Antibody variants against the dethiobiotin synthetase BioD

The target was ATP-dependent dethiobiotin synthetase BioD from Enterobacterales: MKNCWFITGTDTDAGKTVATCGLLQAAAQRGWRAAGYKPVASGAEMTAEGLRNRDGLLLQRYSLSGLHYAEINPLTFAEATSPHIVSQAENRPVTAQAMSAGLQHLKTKADWIAVEGAGGWFTPLGEGFLYPEWVIREQLPVILVVGMKLGCINHALLTAEAIQASGQVLAAG

The starting antibody Fv, its heavy (H:) and light (L:) chains each numbered sequentially, with target residues left unprefixed: VH: QVQLVQSGAEVRKPGASVKVSCKASGDRFRDQAFSWVRQAPGQGLEWMGGILLEIDLTNYAQAFQGRVTITANESTSTAYMELSSLRSEDTAIYYCARAPDFYFIIDYWGAGTLVTVSS VL: DIQMTQSPSTLSASIGDRVTITCRASEGVESSLAWYQQKPGKAPKLLIYKASSLQSGAPSRFSGSGSGTDFTLTISSLQPDDFATYYCQQGLSASDTFGGGTKLEIK

Predicted complex (target, then binder):
């Protein structure tokens, strides 16, 4: 599939979700069967149907209809902390296999996919497992979202250099 | 307590535009999603579009794409809906509605604004 | 767009009756469904959210059930105040669509 993008940001802020939802809306307006994918999320709230993360709900809302929440956000955690800490605390490890299986599943339903990261580019997902390792394995072109409202120019420059050093395609937010 | 105060009734000729306002009271205007829903005489509810202020994103129903513009002014806590190229079929009550919920469920409605389109 | 089909469009019932109104979505909406009550000349009022959760202040005689594509609103014992029009609405997709409404009339 040619239309699969990884959206990352300089930090945990909601700028990634704004960009991801906007891209999904634009893709749908151009006739694509667009889906958002947030493989890993923390800071979720318990509901009658299970844990739900606000970003995951927003991605579901702006994706093609008929997708279940778990298809959008398969690895969901309650504590508002980094994925590697919360996944270990809940004894539900984040694996590249699970993230890739979810992405492959969405590829059978959508022809345009936006994958939203968690935290910044180097977010730890597990013991010895950083988010960029999965992104590189999946060969996803990268869109970097810069939250100028947050005064994070230094973080944006450091993140852009790290993405470019990995050989991934970079776009500014 | 949330209150949604809508602008008063409007009369327009075909081909004109109308802009309806909805002033929200209460905290955290940016944490709100606003929808605009109309109801023609004797008819059901028809969603027109909405704005999700949290992420500054608007959505429009396909039937209104190109004719409706939804905006908000944070400093006045006011949402707006503008409908252009008016036709007699656009005669309706226009509701603003709030969805502050985690699940995008409308939990509060304005009293409505009657817009009458007649030649 | 997800189509929402309500039935019946008009329902006549007596005080004390158990009343059931149905809503069908053209595609699965999970539990992202709300029920509203509207009386003539008034704005709609939320009764049920997330298919089955009763809104604060709504009478306990109202209940909702269902998930996916098929949903019901039930009034266990009809009261005079319940004669109104009822609408379902899906909230899963960004184009929040409403059902056509069910007018509940006194028999």
């Amino acid at each position: 599939m040619k239309n699969c993008w990884f959206i990352t940001g300089t930090d945990t802020d909601a700028g990634k979700t704004v960009a991801t939802c906007g891209l999904l809306q634009a893709a749908a307006q151009r006739g694509w069967r667009a889906a958002g994918y947030k493989p890993v999320a923390s800071g979720a709230e318990m509901t009658a149907e299970g844990l739900r993360n606000r970003d995951g709900l927003l991605l579901q809302r702006y994706s093609l209809s008929g997708l279940h929440y778990a298809e959008i956000n398969p690895l969901t955690f309650a504590e508002a902390t980094s994925p590697h800490i919360v996944s270990q605390a809940e004894n539900r490890p984040v694996t590249a296999q699970a993230m890739s299986a979810g992405l492959q599943h969405l590829k059978t339903k959508a022809d345009w996919i936006a994958v939203e990261g968690a935290g910044g580019w180097f977010t730890p997902l597990g013991e010895g497992f950083l988010y960029p390792e999965w992104v590189i394995r999946e060969q996803l072109p990268v869109i970097l979202v810069v939250g100028m409202k947050l005064g994070c120019i230094n973080h944006a420059l450091l993140t852009a250099e790290a993405i470019q050093a990995s050989g991934q395609v970079l776009a500014a937010g | 307590q949330v209150q949604l105060v809508q602008s008063g009734a409007e009369v327009r000729k075909p081909g004109a535009s109308v802009k309806v306002s909805c002033k929200a009271s209460g905290d955290r205007f940016r944490d709100q999603a606003f929808s605009w829903v109309r109801q023609a005489p004797g008819q059901g509810l028809e969603w027109m579009g909405g704005i999700l202020l949290e992420i500054d994103l608007t959505n429009y129903a396909q039937a209104f794409q190109g004719r409706v513009t939804i905006t908000a002014n944070e400093s006045t806590s006011t949402a707006y809906m503008e409908l252009s190229s008016l036709r007699s079929e656009d005669t309706a009550i226009y509701y603003c509605a709030r969805a502050p919920d985690f699940y995008f469920i409308i939990d509060y409605w304005g009293a409505g604004t009657l817009v009458t389109v007649s030649s | 767009d997800i189509q929402m089909t309500q039935s019946p469009s008009t329902l006549s019932a007596s005080i004390g009756d158990r009343v059931t109104i149905t809503c069908r979505a053209s595609e699965g909406v999970e539990s992202s469904l709300a029920w509203y009550q509207q009386k003539p000349g008034k704005a709609p009022k939320l009764l049920i959210y997330k298919a089955s959760s009763l809104q604060s202040g709504a009478p306990s005689r109202f209940s909702g059930s269902g998930s996916g594509t098929d949903f019901t609103l039930t009034i266990s014992s009809l009261q005079p105040d319940d004669f109104a029009t009822y609408y379902c609405q899906q909230g899963l997709s960004a184009s929040d669509t409403f059902g056509g409404g069910t007018k509940l009339e006194i028999k």

All structures and changes in binding described here were predicted, not measured.

1. The first variant, H:Leu57→Tyr/H:Asp101→Asn/L:Leu92→Met, was predicted to weaken binding greatly relative to the starting design. H:Leu57 in CDR-H2 had rested against Cys21, Gly22, Gln25 and Tyr62, H:Asp101 in CDR-H3 had grazed Arg54, and L:Leu92 in CDR-L3 had met Gln60. The variant could not be placed reliably on the target. Tyrosine may have been too bulky for the leucine's site, but no change was tested alone.

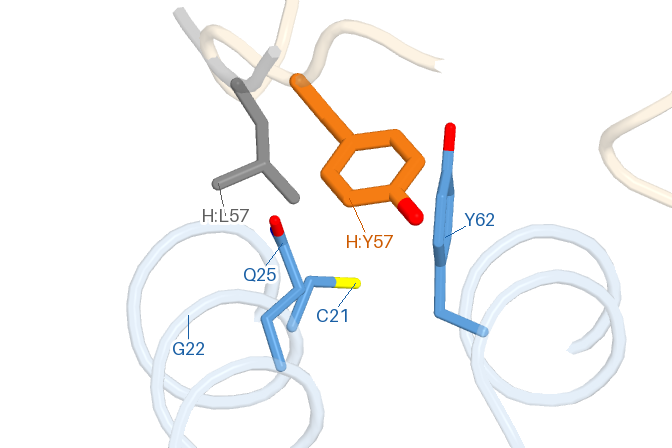
H:Leu57→Tyr is shown near Cys21, Gly22, Gln25 and Tyr62, with the old side chain gray, the new one orange and target residues blue. The close-ups each come from a single predicted structure, whose polar contacts are dashed; the description keeps to bonds found in a majority of the models.

2. With H:Ile55→Phe/H:Tyr103→Arg/L:Ala94→Ser, predicted binding was essentially unchanged. In CDR-H2, H:Phe55 kept the isoleucine's hydrophobic contacts with Val18 and Leu58, trading Cys21 and Tyr62 for Thr17. H:Arg103 in CDR-H3 left Thr47 and only brushed Leu57. L:Ser94 in CDR-L3 lay against Arg61, without the alanine's backbone hydrogen bond or Tyr62 contact. These shifts apparently mattered little or offset each other, and the starting design remained the current lead.

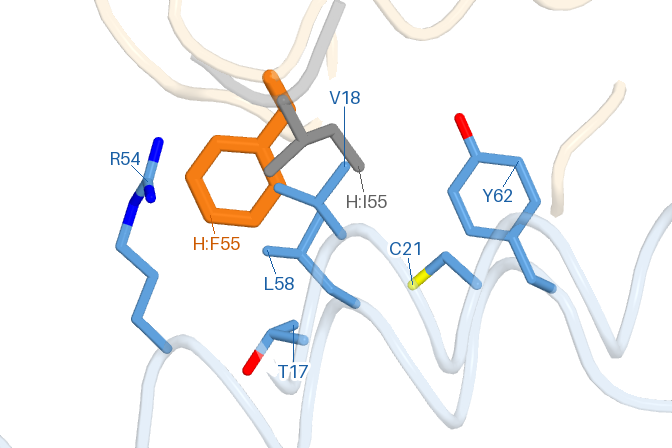
H:Ile55→Phe is shown with Thr17, Val18, Cys21, Leu58 and Tyr62.

3. H:Leu53→Val/L:Glu30→Asp was expected to reduce affinity. H:Leu53 in CDR-H2 had made no lasting contact, whereas L:Glu30 in CDR-L1 had hydrogen-bonded to Gln60, His68 and the Tyr69 backbone, despite the like charge of nearby Glu49. No dependable complex emerged. Aspartate, one carbon shorter, may have fallen short of those partners.

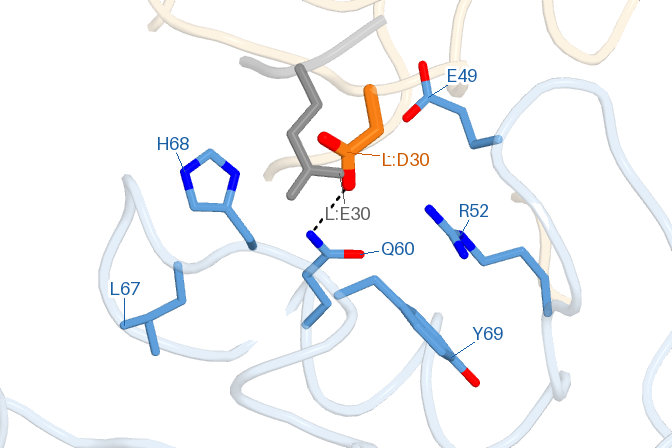
L:Glu30→Asp is shown with Glu49, Gln60, His68 and Tyr69.

4. L:Gly91→Ala/L:Ser93→Tyr/L:Ala94→Val, all in CDR-L3, was predicted to strengthen binding. L:Ser93 had offered a backbone hydrogen bond to Arg61. The tyrosine instead lay against Gln60 and Ser65 and hydrogen-bonded to the backbone of Gly66 and Leu67, its ring and hydroxyl suiting this target loop. L:Ala91 and L:Val94 preserved their backbone bonds to Arg61, and the valine added side-chain contact there. The broader coverage plausibly outweighed L:Glu30 losing His68. This variant became the current lead.

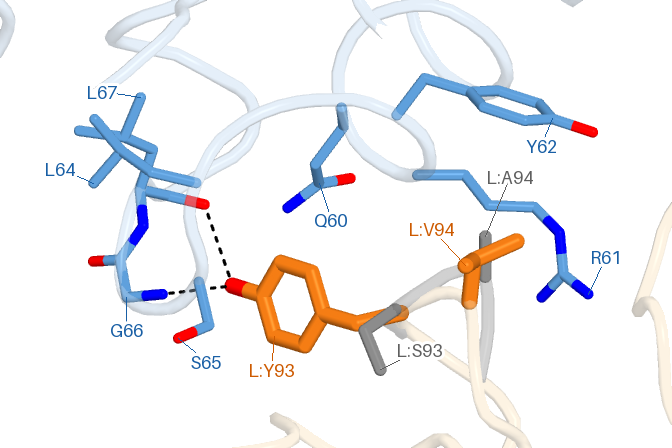
L:Ser93→Tyr and L:Ala94→Val are shown with Gln60, Arg61, Tyr62, Ser65, Gly66 and Leu67.

5. For H:Ile55→Leu/L:Val94→Trp, predicted binding was far weaker, and the position of the antibody became uncertain. H:Ile55 had touched Val18, Cys21, Leu58 and Tyr62, while L:Val94 had sat against Arg61 and Tyr62. Since position 55 had accommodated phenylalanine, the likelier problem was a large indole where the CDR-L3 backbone approached Arg61.

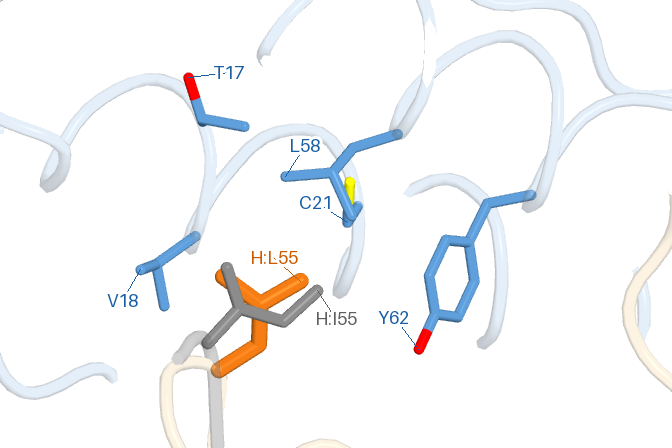
H:Ile55→Leu is shown with Val18, Cys21, Leu58 and Tyr62.

6. The next variant, H:Glu54→Asp/L:Ser32→Asn/L:Ser95→Pro, ranked better. The shorter acid in CDR-H2 retained the salt bridge to Arg54, and H:Asp101 formed a second one. H:Leu52 gained Leu58, although H:Ile55 lost Cys21 and Tyr62, and H:Leu57 lost Gly22. Neither light-chain position touched the target steadily before or after, though proline may have stiffened CDR-L3. The paired acids at Arg54 offered one possible explanation, and all three changes were carried forward.

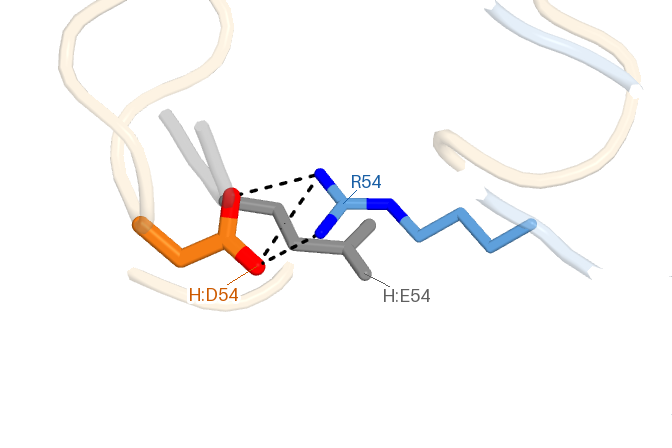
H:Glu54→Asp is shown beside Arg54, with the old binder laid onto the new pose.

7. Predicted binding was reduced by H:Asp56→Glu/H:Phe102→Tyr/L:Glu30→Ser. Position 56 in CDR-H2 stayed clear of the target. In CDR-H3, H:Phe102 had contacted Glu45, Thr47, Arg52 and Leu57; the tyrosine hydrogen-bonded to Glu45 and leaned on Arg54 and Leu57. L:Ser30 bonded to Glu49 in place of Gln60, and the salt bridge from L:Lys50 in CDR-L2 to Glu49 disappeared. The new hydrogen bonds apparently did not repay what was lost.

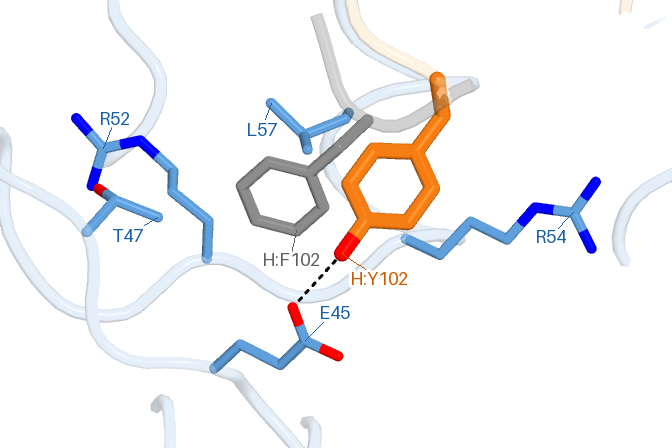
H:Phe102→Tyr is shown with Glu45, Thr47, Arg52, Arg54 and Leu57.

8. H:Asp54→Asn/H:Tyr103→Trp/L:Glu27→Gln ranked worse than the current lead. Neutral H:Asn54 gave up the salt bridge and scarcely reached Arg54. H:Trp103 added Arg52 and Leu57 to the tyrosine's Thr47 contact, while L:Gln27 in CDR-L1 moved its hydrogen bond from Ser65 to the Gly66 backbone. L:Lys50 again lost Glu49. The missing charge pairs probably cost more than the larger ring supplied.

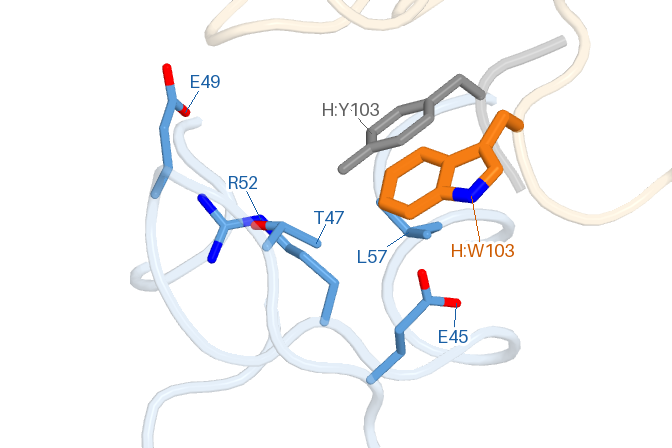
H:Tyr103→Trp is shown with Thr47, Arg52 and Leu57.

9. H:Leu52→Pro/H:Phe104→Met/L:Glu30→Arg was expected to reduce affinity sharply, and gave no trustworthy complex. H:Leu52 in CDR-H2 and H:Phe104 in CDR-H3 had both covered Leu58, the phenylalanine also meeting Arg61, and L:Glu30 had bonded to Gln60. Proline could have distorted its loop, methionine removed a flat packing face, and arginine reversed a charge. Their effects could not be separated.

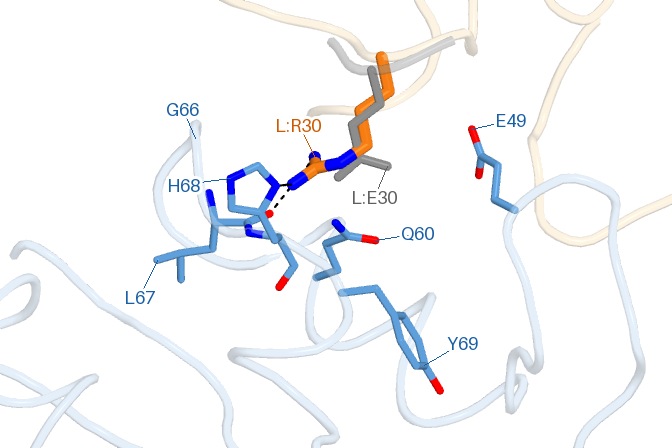
L:Glu30→Arg is shown with Glu49, Gln60, His68 and Tyr69.

10. With H:Leu52→Ile/H:Leu53→Val, predicted binding was improved, and the variant became the current lead. The contacts did not explain this: H:Ile52 only skimmed Arg54 and Leu58, H:Val53 made no steady contact, and H:Phe102 lost Thr47. The two β-branched residues may have favored a useful CDR-H2 shape. The valine's presence here also pointed to L:Asp30 as the likelier liability in variant 3.

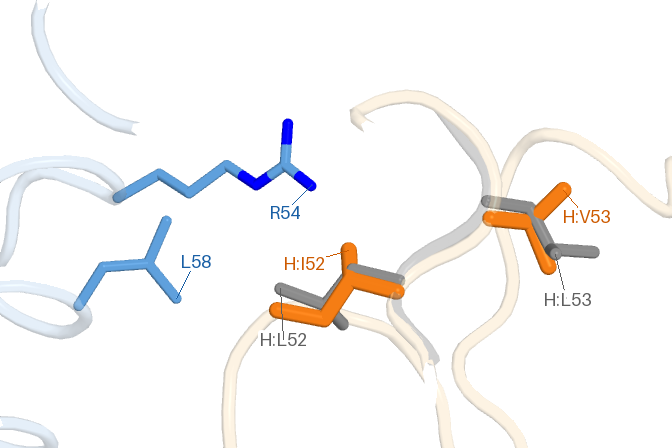
H:Leu52→Ile and H:Leu53→Val are shown with Arg54 and Leu58.

11. H:Tyr103→Ile/L:Ser31→Tyr left predicted binding about the same and was not kept. H:Ile103 lost Thr47 and found no other partner. In CDR-L1, L:Tyr31 rested against Glu49 where serine had hydrogen-bonded to it. Together with variant 2, this suggested that the Thr47 contact was dispensable.

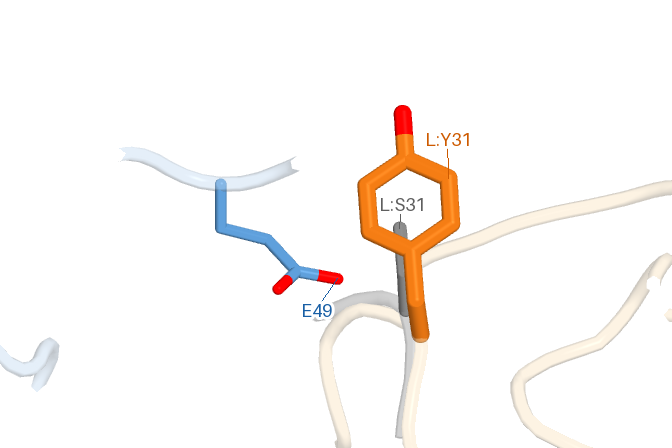
L:Ser31→Tyr is shown beside Glu49.

12. L:Ala91→Gly/L:Leu92→His was predicted to weaken binding. Glycine maintained the backbone bond to Arg61, but histidine made only glancing contact with Gln60 and Arg61, where leucine had packed against Gln60. L:Tyr93 lost Gln60 and its bond to Leu67, and framework residue L:Ile2 left Ser65. A more flexible, more polar CDR-L3 may have seated the tyrosine less well.

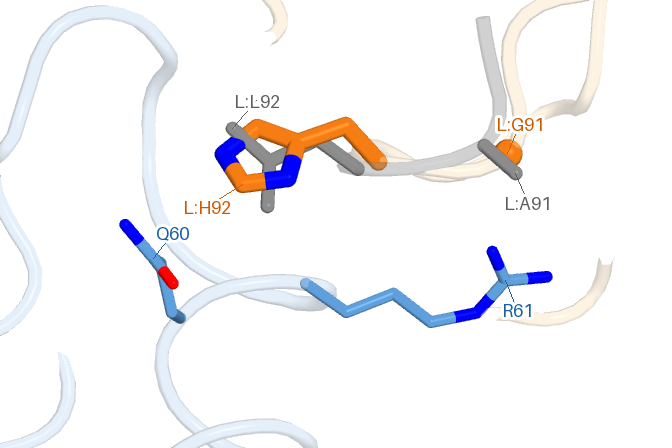
L:Leu92→His and L:Ala91→Gly are shown with Gln60 and Arg61.

13. H:Asn59→Ser/L:Glu27→Ala was expected to enhance affinity. In CDR-H2, serine kept the asparagine's contact with Tyr62 but dropped its hydrogen bond and packing with Gln25. L:Ala27 surrendered both kinds of contact with Ser65 and just reached Gly66. The contacts gave no reason for the gain, though smaller side chains may have relieved crowding or the cost of burying polar groups. Both changes were adopted.

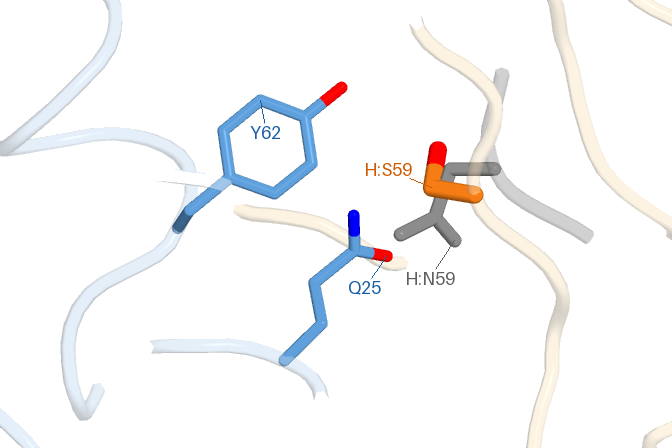
H:Asn59→Ser is shown with Gln25 and Tyr62.

14. For H:Phe104→Met/L:Leu92→Trp, predicted binding was weaker. Methionine held on to Arg61 but lost the phenylalanine's contact with Leu58, while tryptophan kept Gln60 and added Leu57. Uncovering hydrophobic Leu58 may have outweighed that addition, although the bulk of tryptophan could also have contributed. Neither change was kept.

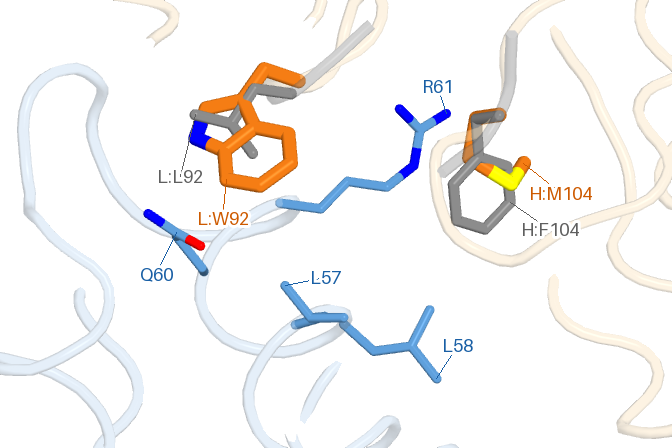
L:Leu92→Trp and H:Phe104→Met are shown with Leu57, Leu58, Gln60 and Arg61.

The best design was variant 13, which combined the changes from variants 4, 6, 10 and 13. It ranked far better than the start and had a confidently modelled interface: VH: QVQLVQSGAEVRKPGASVKVSCKASGDRFRDQAFSWVRQAPGQGLEWMGGIIVDIDLTSYAQAFQGRVTITANESTSTAYMELSSLRSEDTAIYYCARAPDFYFIIDYWGAGTLVTVSS VL: DIQMTQSPSTLSASIGDRVTITCRASAGVESNLAWYQQKPGKAPKLLIYKASSLQSGAPSRFSGSGSGTDFTLTISSLQPDDFATYYCQQALYVPDTFGGGTKLEIK

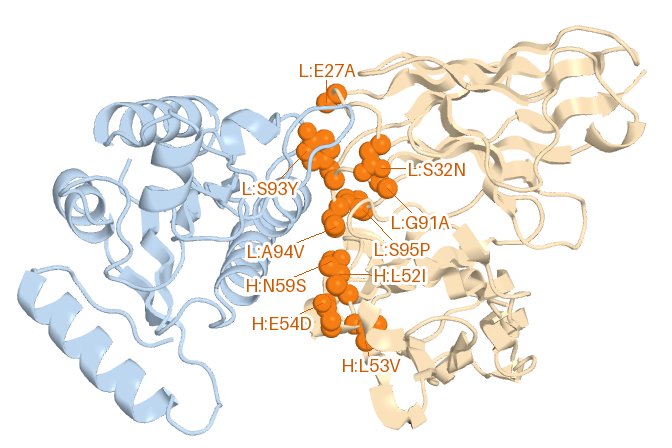
The whole final complex is shown with the target pale blue, the binder pale orange and side chains that differ from the start as orange spheres.

Overall, the predictions favored a binder that gripped the helix from Arg54 to Tyr62. Its arginines were met by acids, H:Asp54 at Arg54 and L:Asp96 at Arg61, and Arg61 also took backbone bonds from compact L:Ala91 and L:Val94. Hydrophobic side chains covered the rest: H:Phe102 at Leu57, H:Phe104 at Leu58 and L:Leu92 at Gln60, with H:Ile55 and H:Leu57 extending to Val18 and Cys21 on a neighboring helix. Along the target's loops, the preferred designs had L:Tyr93 bonding to the Gly66 and Leu67 backbone, L:Lys50 pairing with Glu49, and L:Glu30 reaching Gln60 and, finally, Arg52. Small residues sufficed at H:59 and L:27, and H:103 was permissive.

The predictions disfavored variants that neutralized H:Asp54, replaced L:Glu30, L:Leu92 or either CDR-H3 phenylalanine, put proline at H:52, or placed large aromatics at H:57 or L:94. Because changes were always tested together, these preferences remained inferences about individual positions.